Nanobody mutations against an Alcaligenaceae aldehyde dehydrogenase

The starting design is a nanobody modelled against an aldehyde dehydrogenase from Alcaligenaceae, with its CDR3 loop lying along a target strand. All structures and outcomes here are predictions, untested by experiment.

Target sequence, possibly a single domain: MAIFKVSARDGSVSLVIRARCISCARQIAVQRSPSTEVRLWRDPARSAVTLIENPEQYGYLREGRQGFIERIQHG

Starting nanobody: DVQLVESGGGLVQPGGSLRLSCAASGFTFSIESMGWFRQAPGKEREFIGAIRASDDKTYYAVSEKGRFTISRDNSKNTLYLQMNSLRPEDTAVYYCAALVYSRDYRGDSYTRYWGQGTLVTVSS

Folding the sequences together gives this model.
């Protein structure tokens, strides 16, 4: 498993997700977010998926079930 | 669903030591990890370290390794933070947190629960 940060490119919100792959992380983002955000999380032009290197140093464990971990609202 | 209560904060001189405690109650069975965060005035909340519930393996932020130690009691319901060689920049509100697993019709997810915080002031 890996820890992904799924971020709106406008800087408004980020999600932290444990998943096997980038497309898996986007699916979880859609499933756990309001329906108004489906297009945001599915569209690479509007959101980016990045790998968190050494996520344990930020309190995120790679071992565990796939799933939504947290939503970080900016501003 | 999970309640966390920190204690042990207070005033300590530079170079001193302090041990914080966090008592967990409620549905503690589903806790995946427990950890400590802190927030200094005017700064964002900062991760210190955590302990994995299944095997007590500990993880620390790089900047805090060596001075702070996380442990749990035998019941696994009380989390500790031992802080040594304290400096004025360690002044902050210290928060206990628990990452709790849940599952519903939308799949698996986690919720982070927070304690009320305990103030640590490092000053002469």

Numbering is sequential along each chain. In CDR3, Tyr110 pairs its backbone with target Phe68, hydrogen bonds to Arg18 and the Arg65 backbone, and rests on Ile69. Salt bridges join binder Glu32 to target Arg18, binder Arg52 to target Glu63, binder Asp104 to target Arg32, and binder Arg112 to target Glu70. The nanobody's framework residue Phe47 lies against target Gln57, Tyr58 and Gly59.

The first mutant is R52Y/Y110R, and predicted affinity falls. No reliable pose emerges. The mutations remove the CDR2 charge that pairs with target Glu63 and put an arginine where CDR3 meets target Arg18 and Arg65, so lost attraction and new repulsion are both plausible.

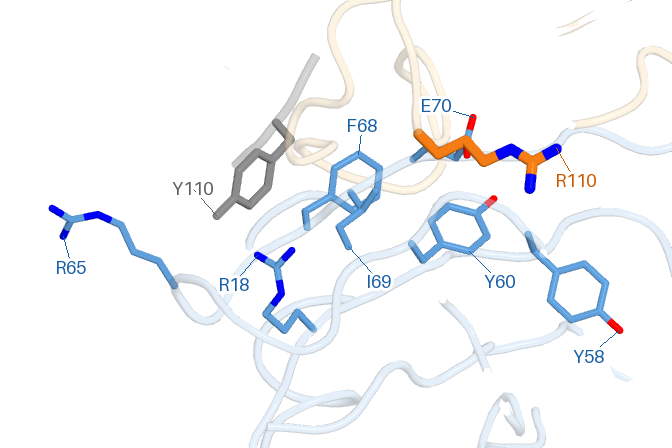
Y110R overlaid on the earlier pose, with the old side chain gray, the new one orange and target residues, including Arg18, Arg65 and Phe68, blue. Each close-up shows one of several predicted models, with close polar atoms joined by dashes; the text goes by what most predictions agree on, which may be fewer bonds.

Y59A/S109K comes out behind the starting design in the prediction, with its placement uncertain. Alanine cannot cover target Glu56 and Leu61 as CDR2's Tyr59 does. Binder Ser109 hydrogen bonds to target Arg32, which may repel a lysine in its place.

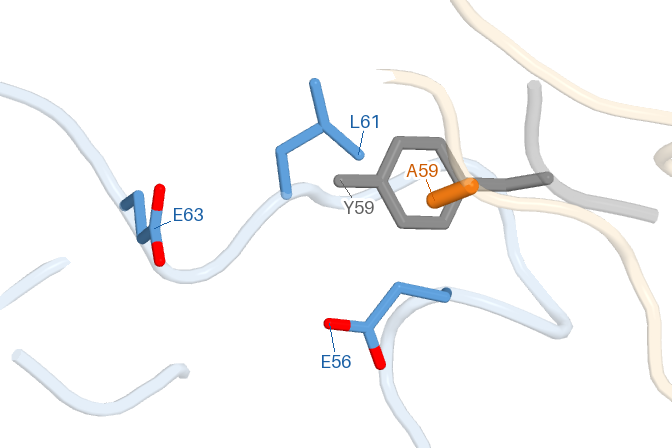
Y59A beside target Glu56, Leu61 and Glu63.

With Y101F/D108N, both in CDR3, the modelled interface improves. Phe101 still leans on target Arg65 without the hydroxyl. Where Asp108 only grazes the target, Asn108 hydrogen bonds to the Gln66 backbone and pairs its main chain with Phe68. This closer fit to the target strand is the likelier cause, though neither mutation is tested alone. The mutant becomes the best design so far.

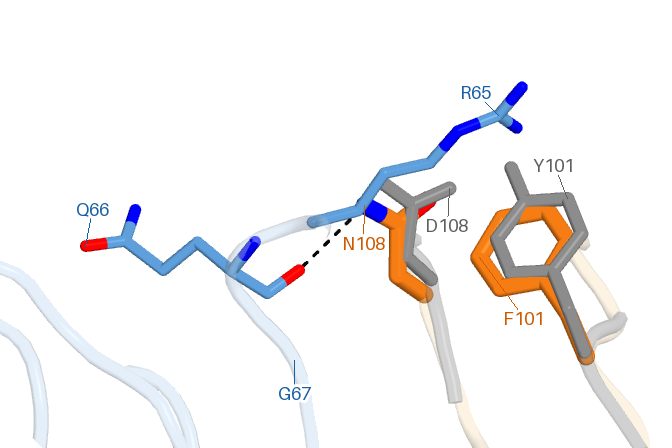
D108N and Y101F with target Arg65, Gln66 and Gly67.

Adding L99V/R106D makes predicted affinity fall sharply. In CDR3, the shorter Val99 loses a faint contact with target Ile69. Asp106 stays against target Arg32, gains a backbone hydrogen bond to it and removes a like-charge pairing. That looks favorable, so the contacts do not explain the drop.

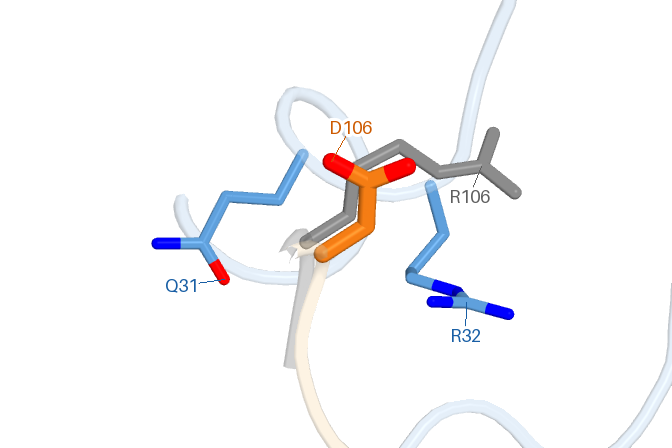
R106D next to target Gln31 and Arg32.

For R52K/N108D, predicted affinity decreases. Lys52 keeps the arginine's contacts with target Leu61 and Glu63, while Asp108 gives up the hydrogen bonds to the target backbone at Gln66 and Phe68. This again suggests that the neutral amide suits the strand edge better than a carboxylate.

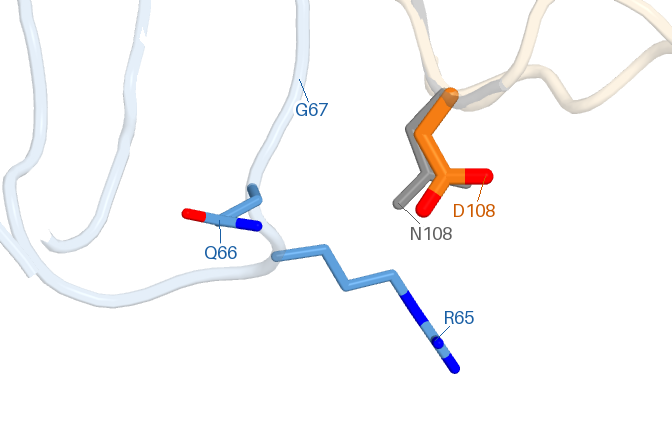
N108D alongside target Arg65, Gln66 and Gly67.

E32K/Y59R lands far behind in the prediction and yields no dependable pose. Reversing the charge of Glu32 in CDR1 would turn attraction to target Arg18 into repulsion. The binder also loses the ring that covers target Glu56 and Leu61.

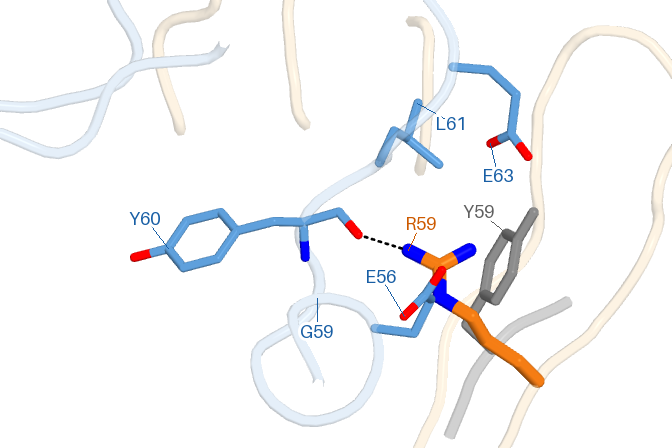
Y59R among target Glu56, Leu61 and Glu63.

With E32R/R112F, the modelled interface deteriorates severely. The nanobody cannot be placed with confidence, but the old contacts suggest why: neither new side chain can maintain its predecessor's salt bridge, from CDR1 to target Arg18 or from CDR3 to target Glu70.

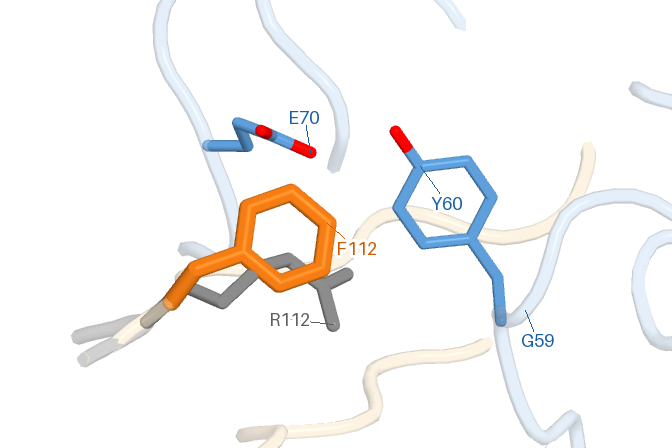
R112F laid onto the earlier pose, near target Gly59, Tyr60 and Glu70.

R106T/S109R brings a large decrease in predicted affinity. Thr106 has no lasting contact with target Arg32, and Arg109 now presses its own positive charge against that residue. Binder Asn108 also loses its backbone pairing with target Phe68, which suggests that the disturbance spreads along CDR3.

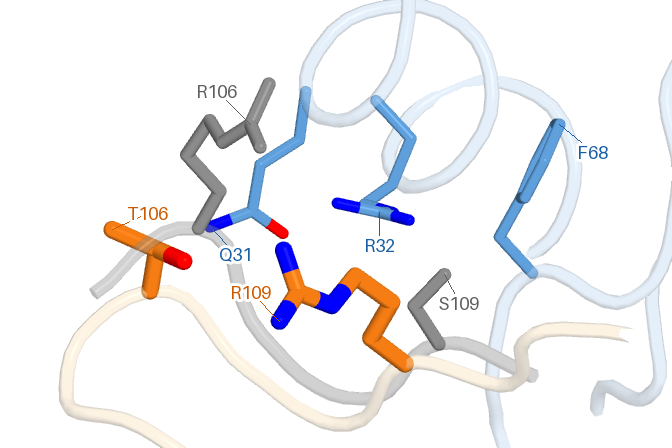
R106T and S109R with target Gln31, Arg32 and Phe68.

Predicted affinity falls with Y59F/R112F. Phe59 preserves the packing against target Glu56 and Leu61, whereas Phe112 trades the salt bridge to target Glu70 for packing against Tyr60 and Glu70. The lost charge pair is the more visible cost, though the missing hydroxyl may also count.

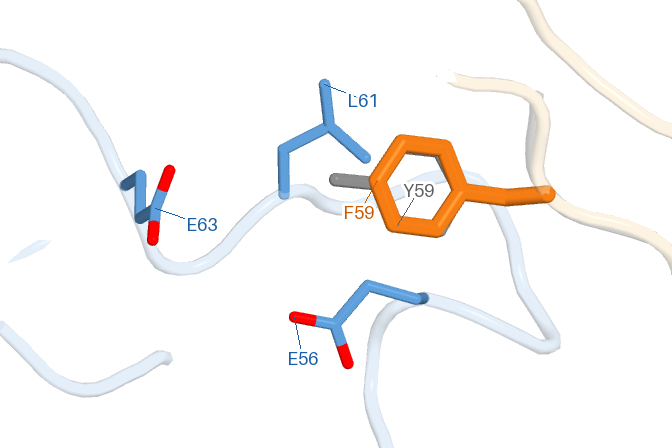
Y59F facing target Glu56, Leu61 and Glu63.

R52V/A53W, in CDR2, comes out ahead in the prediction. Val52 rests against target Glu63, giving up the salt bridge and the Leu61 contact, and Trp53 finds no stable partner. Binder Tyr59 now hydrogen bonds to target Glu63, and binder Phe47 reaches target Glu56. The smaller valine may let the surfaces settle differently, enough to offset binder Asp55 nearing the like-charged Glu63 and binder Val62 leaving target Gln57. Both mutations are carried forward.

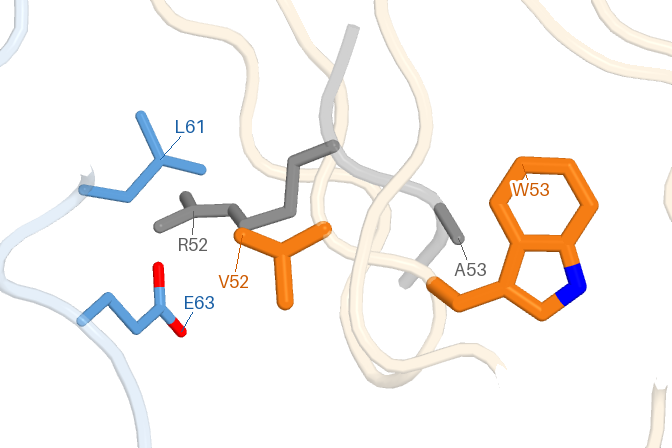
R52V and A53W with target Leu61 and Glu63.

On this new background, F101L/R112L makes the modelled interface deteriorate greatly. Leu101 hardly reaches target Arg65, where the flat phenylalanine ring lies, and binder Arg103 now sits near that same positive charge. In the best design so far, Arg112 hydrogen bonds to the backbone of target Gly59, something a leucine side chain cannot do.

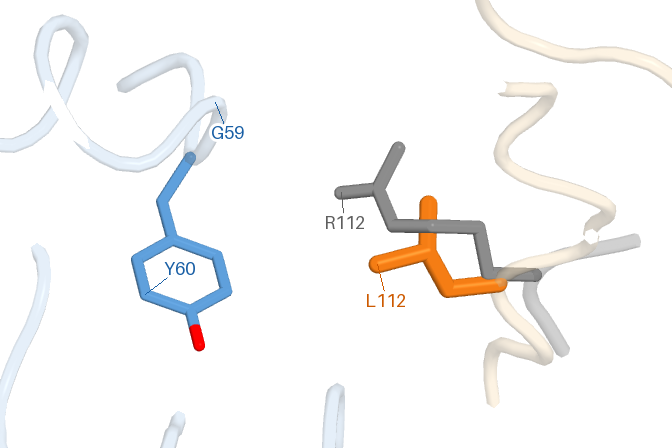
R112L near target Gly59 and Tyr60.

V52R/R106H finishes far behind in the prediction. Restoring Arg52 recovers the salt bridge to target Glu63, but binder Tyr59 loses its hydrogen bond there and binder Phe47 leaves target Glu56. His106 only brushes target Gln31 and Arg32. Both the undone CDR2 arrangement and the reduced CDR3 packing could contribute.

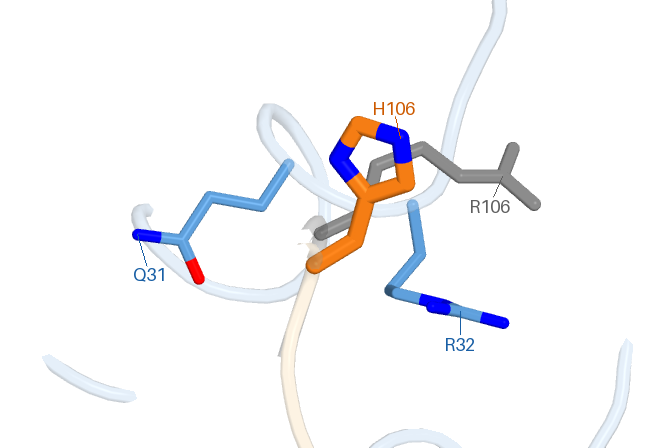
R106H beside target Gln31 and Arg32.

With F29S/S109Y, predicted affinity rises. Position 29 in CDR1 makes no consistent target contact before or after. Ser109 by now only skims target Arg32 and Phe68, and Tyr109 packs against both. An uncharged aromatic ring is well suited to an arginine and a phenylalanine, so it is the probable source of the gain, though not separated from F29S. Both join the best design so far.

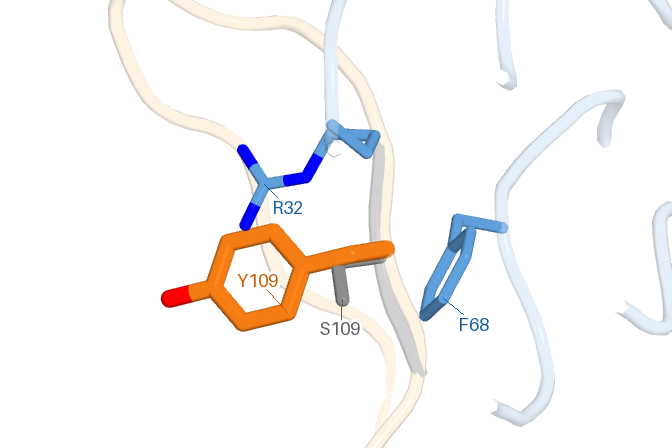
S109Y with target Arg32 and Phe68.

Predicted affinity decreases steeply for Y59H/R112E, and its pose is unresolved. Histidine may be too short to reproduce the tyrosine's contacts with target Glu56, Leu61 and Glu63. Glu112 cannot donate a hydrogen bond to the target Gly59 backbone and may be repelled by target Glu70.

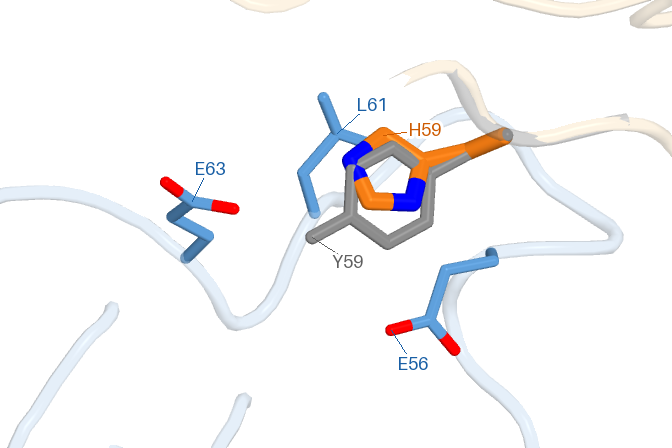
Y59H superimposed on the earlier pose, with target Glu56, Leu61 and Glu63.

The modelled interface deteriorates markedly with Y109F/Y110V. Phe109 stays against target Arg32 but loses Phe68. Val110 retains the backbone pairing with target Phe68 and the Ile69 contact, while the hydrogen bonds to Arg18 and the Arg65 backbone disappear, along with packing on Gly67. Backbone pairing apparently does not replace what the tyrosine side chains supply.

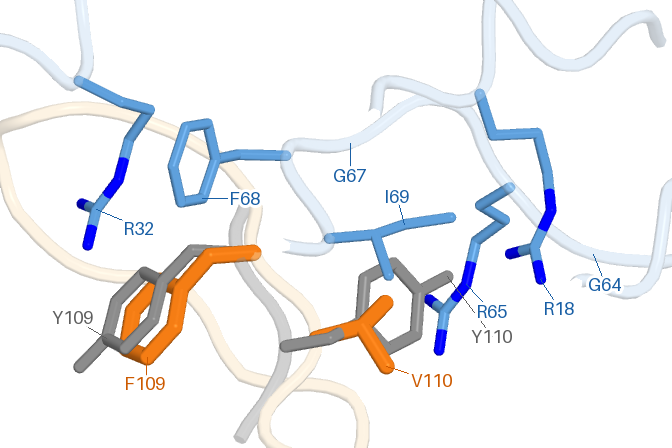
Y110V and Y109F amid target Arg18, Arg32, Arg65, Phe68 and Ile69.

E32W/F101D comes out far behind in the prediction, with no trustworthy placement. Tryptophan offers target Arg18 bulk in place of an opposite charge. Asp101 could in principle pair with target Arg65, but it removes the ring that lies there, and any attraction fails to rescue the mutant.

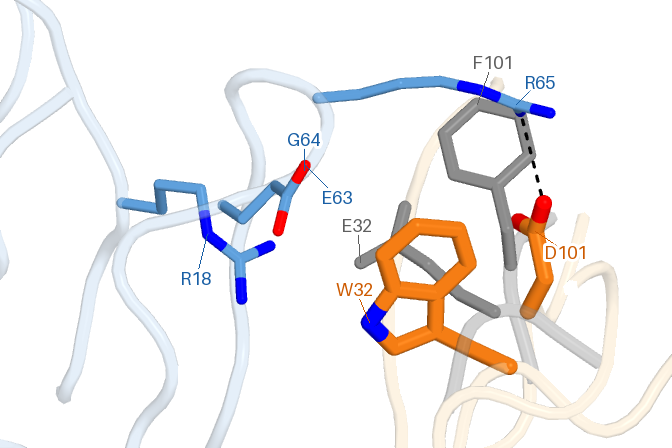
E32W and F101D with target Arg18, Glu63, Gly64 and Arg65.

With E32M/Y109R, predicted affinity falls a long way and the binding geometry is uncertain. Methionine is similar to glutamate in length but cannot form the salt bridge to target Arg18. Arg109 would again face the like charge of target Arg32.

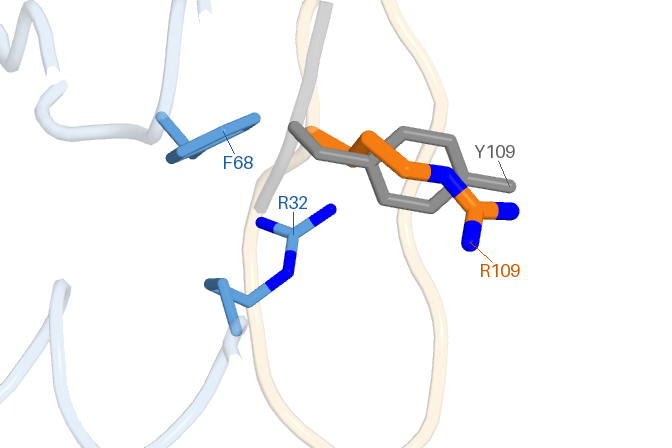
Y109R next to target Arg32 and Phe68.

E32A/R106Y produces a large decrease in predicted affinity. Alanine removes the acid facing target Arg18, and tyrosine replaces the flexible arginine lying along target Arg32. Without a credible pose, it is unclear whether the ring could take over that packing.

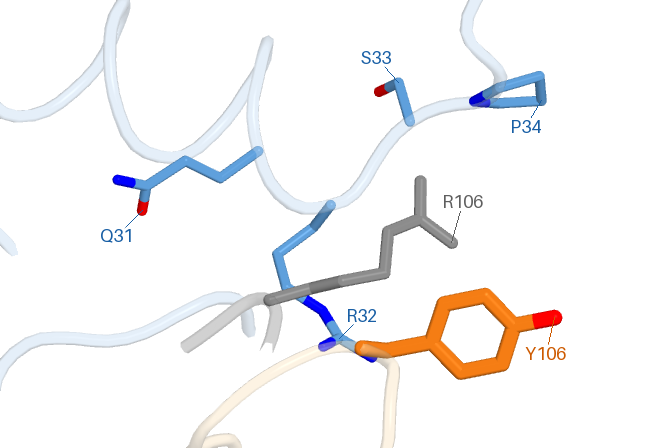
R106Y placed on the earlier pose, beside target Gln31, Arg32, Ser33 and Pro34.

The best design overall carries F29S/R52V/A53W/Y101F/D108N/S109Y. It comes out far ahead of the start in the prediction, with a confidently modelled interface.

Final nanobody: DVQLVESGGGLVQPGGSLRLSCAASGFTSSIESMGWFRQAPGKEREFIGAIVWSDDKTYYAVSEKGRFTISRDNSKNTLYLQMNSLRPEDTAVYYCAALVFSRDYRGNYYTRYWGQGTLVTVSS

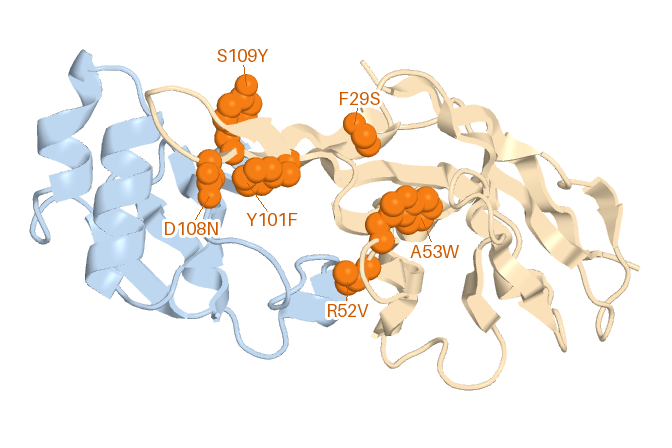
The whole final complex, with the target pale blue, the binder pale orange and side chains that differ from the start as orange spheres.

The predictions favor a binder whose CDR3 pairs with the target backbone around Gln66 and Phe68 and meets the nearby arginines with rings and acids. Since mutations come in pairs, each single-position preference is an inference. Asn108 and Tyr110 supply the hydrogen bonds along the strand, Tyr109 covers target Arg32 and Phe68, and Phe101 lies on target Arg65. Binder Glu32 pairs with target Arg18, and every mutant replacing it falls far behind. Binder Asp104, never varied, pairs with target Arg32.

Elsewhere on the binder, the predictions favor Tyr59 against target Glu56, Leu61 and Glu63, a compact Val52 together with Trp53, and Arg112 as a positive hydrogen-bond donor near target Gly59 and Glu70. The unchanged framework Phe47 covers target Glu56 through Gly59.

They disfavor positive charge at binder positions 32, 109 and 110, and replacing the aromatic side chains at 59, 101 and 110 with smaller or charged ones. Charge matching alone is a poor guide: every mutant replacing binder Arg106 does much worse despite its proximity to target Arg32, and one that gives up a salt bridge to target Glu63 gains predicted affinity.